Designing a minibinder against small nuclear ribonucleoprotein E

The target is small nuclear ribonucleoprotein E from Nicotiana.

Target sequence: MASTKVQRIMTQPINLIFRFLQSKARIQIWLFEQKDLRIEGRIIGFDEYMNLVLDDAEEVNVKKKSRKQLGRILLKGDNITLMMNTGK

Starting binder sequence: NEELEEEEEEYEQAEAYQRAQISELRAYIREKKREKAEAEEEDEELEKQIAFLERFLKWLKKLRRRLRAPLREIRAELAQ

The two are predicted to dock like this:
């Protein structure tokens, strides 16, 4: 039982977009060639060109430690450097 | 400078995180290919899934490359 749960967690694709869609987890996105700003939101759509539709999106300024509500946005995959689960 | 050292740490952790994501995705793709090879009949949906996962893997590798330049710049500043 515990061994099965650990194996599922390790093989569950934290790094797979399908899990983000299924869990509706809030993710943090680092931007290409922009170190001061990050985007947080839930992925509700994803296409074959790796463009993401994010809902309840926030722009996070890591230097000023401030947040701005963006609502629903389209984020081009060419602008992404990293996607990670925030644990929320 | 402490701010640069903290930034270096964060980028190093991000790079390590992406390496782990890529490694897990490769393992997942291998498992899906094994399922395909062991199937008695062709499974068109499994084939489509594998093709998508391989495109996703290629994209994740591109994302990891995007972390390299910022990390190099931070390390160069710390070496001064």
């Amino acid at each position: 039982m515990a061994s099965t749960k650990v194996q599922r967690i390790m093989t569950q694709p934290i790094n797979l977009i399908f899990r983000f869609l299924q869990s509706k987890a809030r993710i943090q996105i680092w931007l290409f060639e922009q170190k001061d700003l990050r985007i947080e939101g839930r992925i509700i759509g994803f296409d074959e060109y790796m463009n993401l539709v994010l809902d309840d999106a926030e722009e996070v300024n890591v230097k000023k430690k401030s947040r701005k509500q963006l609502g629903r946005i389209l984020l081009k995959g060419d602008n992404i450097t990293l996607m990670m689960n925030t644990g929320k | 400078n402490e701010e640069l050292e903290e930034e270096e740490e964060e980028y190093e952790q991000a790079e390590a995180y992406q390496r782990a994501q890529i490694s897990e995705l490769r393992a997942y793709i291998r498992e899906k290919k094994r399922e395909k090879a062991e199937a008695e009949e062709e499974d068109e949906e499994l084939e489509k899934q594998i093709a998508f996962l391989e495109r996703f893997l290629k994209w994740l590798k591109k994302l990891r490359r995007r972390l390299r330049a910022p990390l190099r710049e931070i390390r160069a500043e710390l070496a001064q």

Every structure and outcome here is a computed prediction, not a measurement.

1. Problem: On the binder's second helix, W59 rests against target M50, I80 and M83, while P70 makes no lasting contact. What do W59F and P70Q do? Solution: The pair ranks better and becomes the best design so far. The binder shifts, F59 keeps the old partners and adds target G77, and Q70 grazes target L31, F32, E33 and T81. A smaller ring may fit better, and removing proline may steady the helix, but their effects cannot be separated.

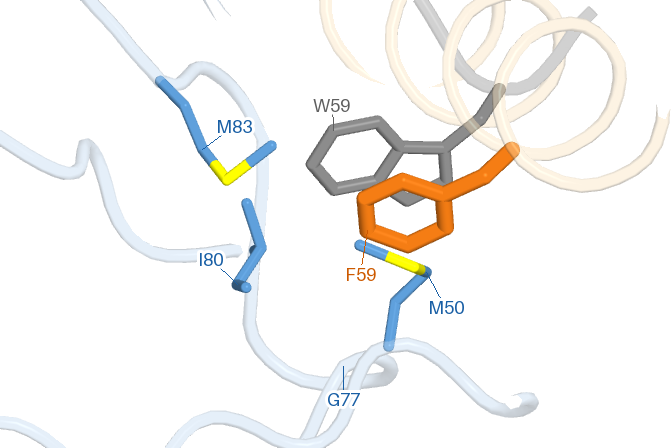
W59F beside target M50, G77, I80 and M83, with the old side chain gray, the new one orange and target residues blue. In every panel, a dashed line is a polar contact in that particular model; the text follows the consensus of the predictions, so the two can differ.

2. Problem: Binder F59 lies against target M50, G77, I80 and M83, and a turn away, binder L63 touches target I80 and T81. How do F59Q and L63I fare? Solution: Computed binding goes down sharply, and both are dropped. No reliable binding arrangement emerges. Polar glutamine probably suits this greasy patch poorly, though isoleucine's branching near the backbone could also interfere.

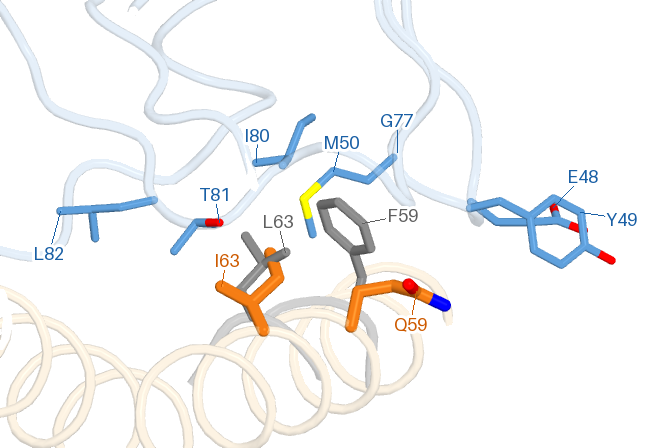
F59Q and L63I near target M50, G77, I80 and T81.

3. Problem: Y28, on the binder's first helix, touches target F18, while binder F59 covers the patch around target M50. What follows from Y28L and F59N? Solution: The calculation strongly disfavors the pair and cannot place the binder with confidence. Both polar replacements at position 59 have now accompanied large losses, suggesting a need for hydrophobic character, although neither comes alone.

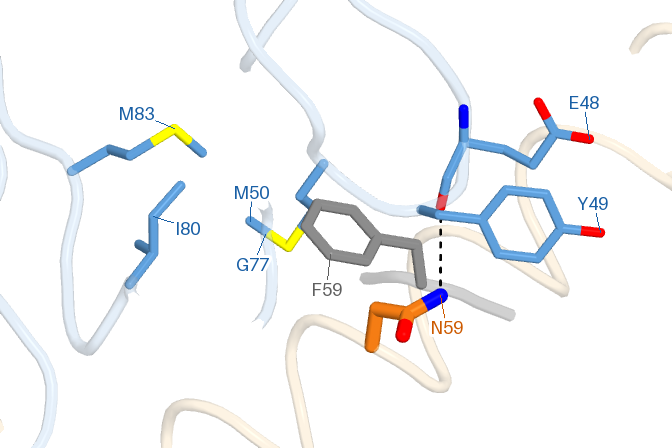
F59N near target M50, G77, I80 and M83.

4. Problem: Binder Y17, on the first helix, contacts target I14, L82 and M84. Binder R66, on the second, leans on target F32, forms a salt bridge with D78 and hydrogen-bonds to the target backbone at G77 and I80. What about Y17M with R66K? Solution: This variant ranks far worse, and its placement is uncertain. Losing either tyrosine's broad ring or arginine's forked hydrogen-bonding tip could be responsible.

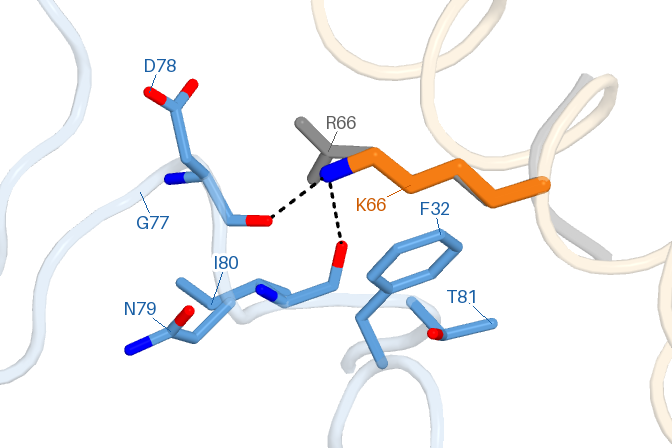
R66K near target F32, G77, D78 and I80.

5. Problem: Early in the binder's first helix, E7 forms a salt bridge with target K35, while second-helix R55 only brushes target E48. Do E7M and R55I matter? Solution: Together they are predicted to be harmless, but they bring no gain and are not kept. M7 still lies against target K35, and binder Q70 gains contact with target F32 and a hydrogen bond to target T81. The salt bridge seems dispensable, or else compensated.

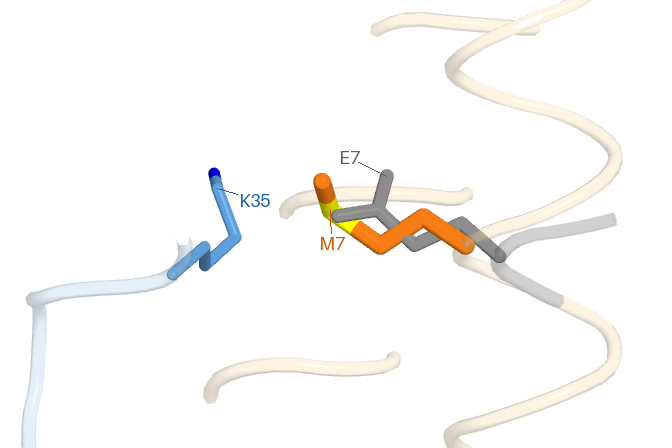
E7M beside target K35.

6. Problem: L67, on the binder's second helix, nestles against target W30 and T81. What happens with L67Y? Solution: This single mutation is predicted to be very harmful, leaving no trustworthy model of the complex. Tyrosine's larger, rigid ring and polar hydroxyl may not fit the space that leucine fills.

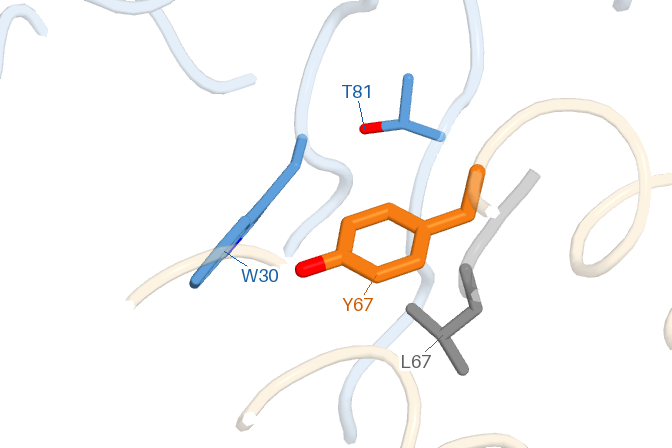
L67Y beside target W30 and T81.

7. Problem: Binder L67 meets target W30 and T81, and nearby Q70 skims the target around F32. How does L67E with Q70T compare? Solution: It ranks far worse, with no dependable placement. Burying a charge beside target W30 is a plausible cost, consistent with position 67 preferring a moderately sized nonpolar side chain, but Q70T may contribute.

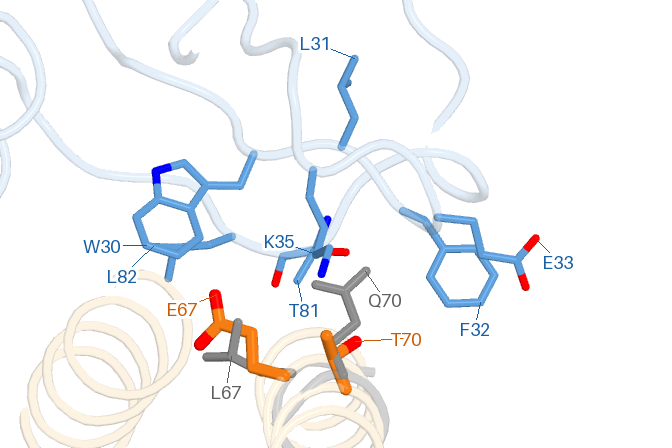
L67E and Q70T, overlaid on the earlier design's pose, near target W30, F32 and T81.

8. Problem: On the binder's first helix, E24 touches target L16 and L25 touches target F18. What is the effect of E24K and L25R? Solution: Computed binding drops steeply, and the binder's position becomes unclear. These hydrophobic target residues offer no partner for a positive charge. Replacing leucine seems the likelier cost, although the charge reversal at position 24 could matter too.

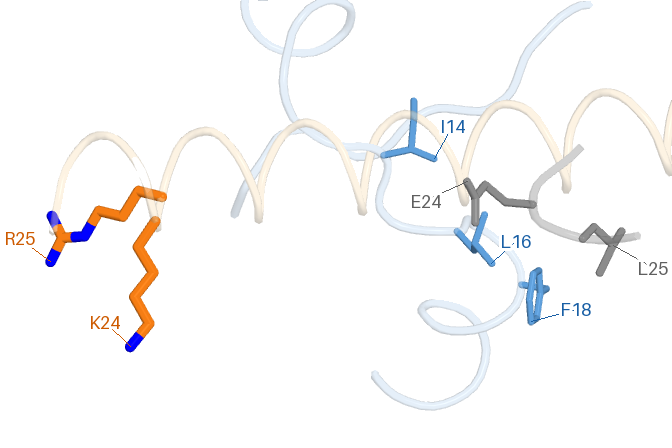
E24K and L25R, overlaid on the earlier design's pose, near target I14, L16 and F18.

9. Problem: Binder Q13, on the first helix, makes only glancing contact with target M10. Where does Q13E rank? Solution: It comes out about level, so the best design so far stands. E13 has no persistent partner on the target, and the position probably lies too far toward the edge for the added charge to matter.

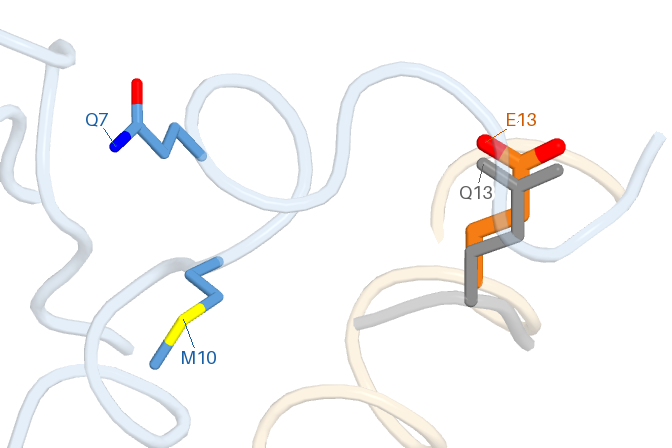
Q13E with target Q7 and M10.

10. Problem: Midway along the first helix, binder Q21 hydrogen-bonds to the backbone of target N15. What does Q21L change? Solution: The mutation is heavily disfavored by the calculation, which settles on no convincing complex. Leucine's side chain cannot form hydrogen bonds, so it may cover a polar part of the target backbone without satisfying it.

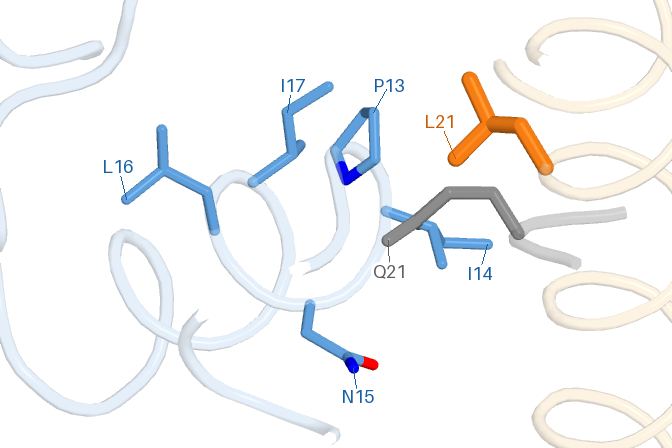
Q21L near target I14, N15, L16 and I17.

11. Problem: First-helix E10 rests on target W30 and forms a salt bridge with target R38, while binder R66 engages target F32, G77, D78 and I80. What comes of E10R and R66Q? Solution: The pair ranks far worse. The binder shifts, and R10 lies against target K35 instead. Q66 retains backbone hydrogen bonds to target G77 and I80 but loses F32 and the salt bridge. Repulsion from target R38 and a shorter reach at position 66 are both possible causes.

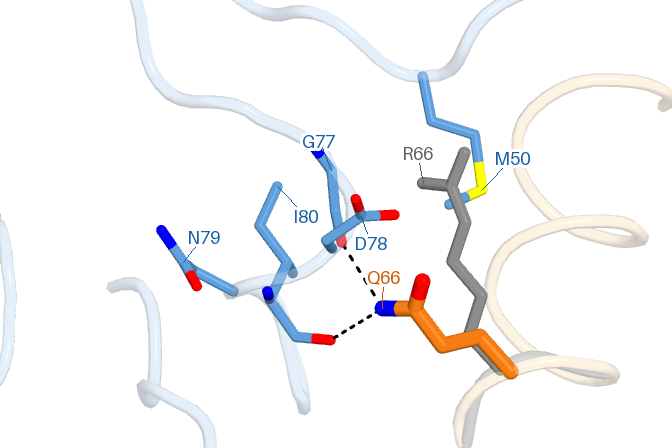
R66Q near target G77, D78 and I80, with the old binder overlaid on the new pose.

12. Problem: Binder R66 spans target F32, D78 and the neighboring backbone. How does R66K fare alone? Solution: Computed binding goes far down despite the conserved charge. K66 hydrogen-bonds to the backbone of target G77 and D78 but loses F32, I80 and the salt bridge, while binder Y11 and L67 lose target W30. Arginine's flat tip, able to pack and donate hydrogen bonds at once, appears to supply something charge alone cannot. This mutation could also account for trial 4.

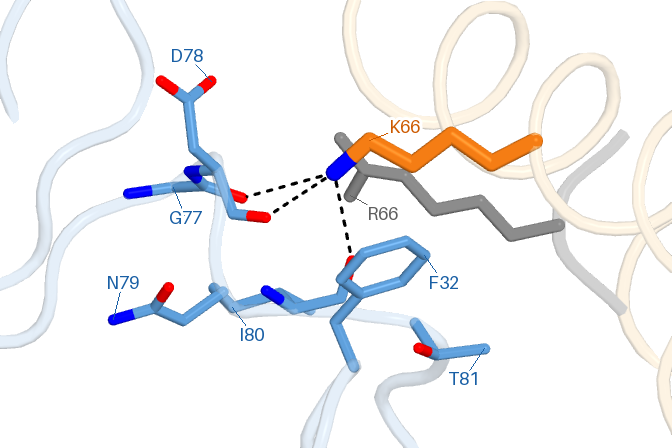
R66K beside target F32, G77, D78 and I80.

13. Problem: First-helix E31 has no stable target contact, while second-helix F56 sits among target I17, F18, M50 and M83. What do E31Q and F56L bring? Solution: Computed binding goes up, and both join the best design so far. Q31 still has no regular partner, and L56 keeps target I17, F18 and M50 while giving up M83. Leucine may fit this hydrophobic patch more comfortably, though an indirect effect of E31Q remains possible.

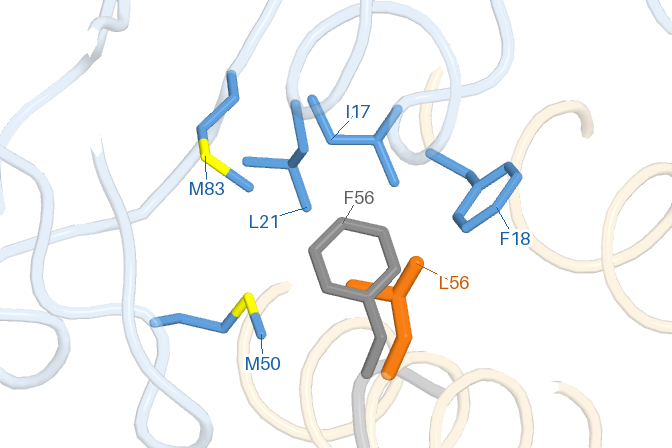
F56L among target I17, F18, L21, M50 and M83.

14. Problem: Binder L63 lies between F59 and L67 on the second helix, touching target I80 and T81. What happens with L63A? Solution: The variant ranks far better and is carried forward. A63 touches only target T81. Binder Q18 gains a hydrogen bond to that residue's backbone, and binder Q21 switches from the backbone of target N15 and I17 to that of M83. Binder R66 loses its salt bridge with target D78, so that pairing seems inessential. Less bulk may let the helices settle against the target's strand, which would also fit the poor showing of the L63I variant in trial 2.

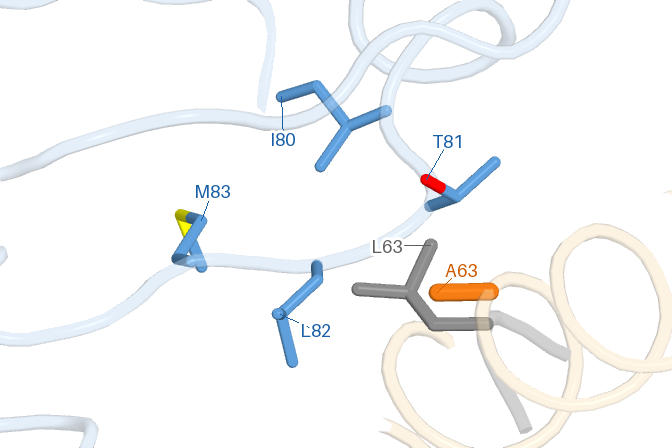
L63A beside target I80, T81, L82 and M83.

15. Problem: First-helix A14 contacts target W30, and second-helix L53 contacts target F18. How do A14G and L53N perform? Solution: Together they are predicted to be very harmful, and the binder has no assured position. Both remove nonpolar surface next to an aromatic target residue, and glycine may also loosen the helix. Either mutation could be the cause.

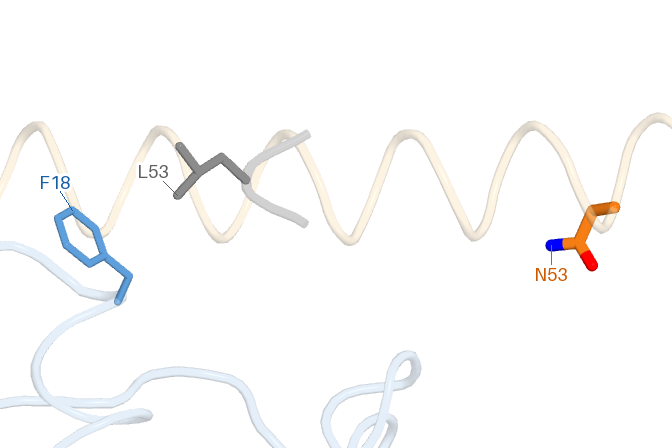
L53N, overlaid on the earlier design's pose, beside target F18.

16. Problem: Binder E7 pairs with target K35 but sits near the like charge of target D36, while A39, in a binder loop, has no settled contact. What results from E7Q and A39L? Solution: The variant ranks far worse, yields no credible complex and is discarded. The contacts do not explain this, since the variant in trial 5 loses the same salt bridge at no apparent cost.

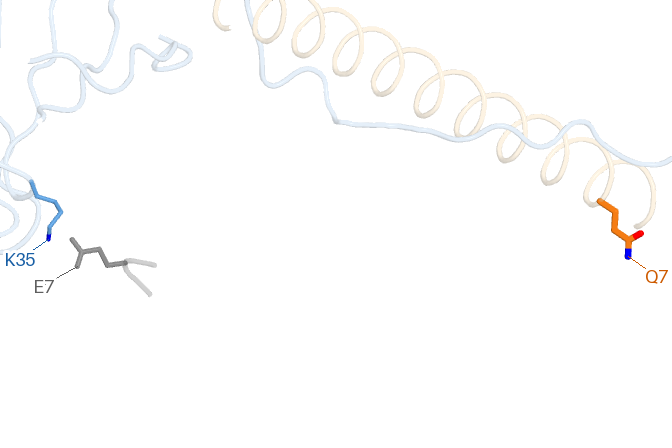
E7Q, overlaid on the earlier design's pose, beside target K35.

The best design overall comes from trial 14 and carries E31Q, F56L, W59F, L63A and P70Q. It ranks far better than the start, and its interface is predicted with confidence.

Final binder sequence: NEELEEEEEEYEQAEAYQRAQISELRAYIRQKKREKAEAEEEDEELEKQIAFLERLLKFLKKARRRLRAQLREIRAELAQ

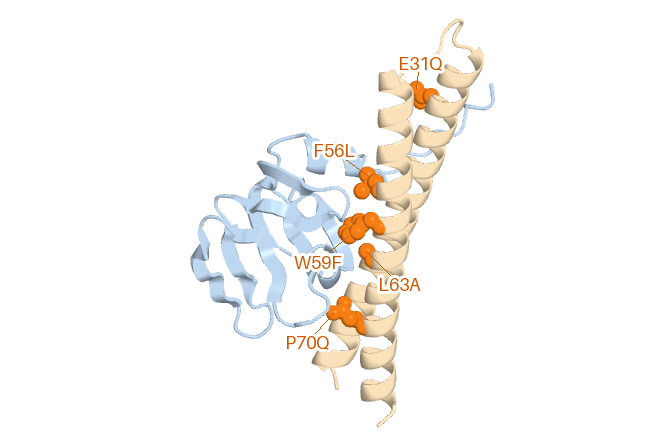
The final complex, with the target pale blue, the binder pale orange and side chains that differ from the start as orange spheres.

The predictions favor a second helix with a hydrophobic face of carefully limited bulk. Binder L53 and L56 cover the patch around target F18, F59 meets target M50 and I80, and L67 meets target W30 and T81. Position 63 does best small, and alanine there is the only improvement traced to a single mutation.

They also favor polar side chains that reach the target backbone, especially glutamine at binder position 21 and arginine at 66, with Q18 and Q70 adding similar bonds in the final model. On the first helix, E10, Y11 and A14 surround target W30, and Y17 covers target I14, L82 and M84.

The clearest things to avoid in the binder are leucine at 21, lysine at 66 and tyrosine at 67, each strongly disfavored alone. Polar or charged replacements at 25, 53, 59 and 67 also look costly in the predictions, although that evidence comes only from paired mutations.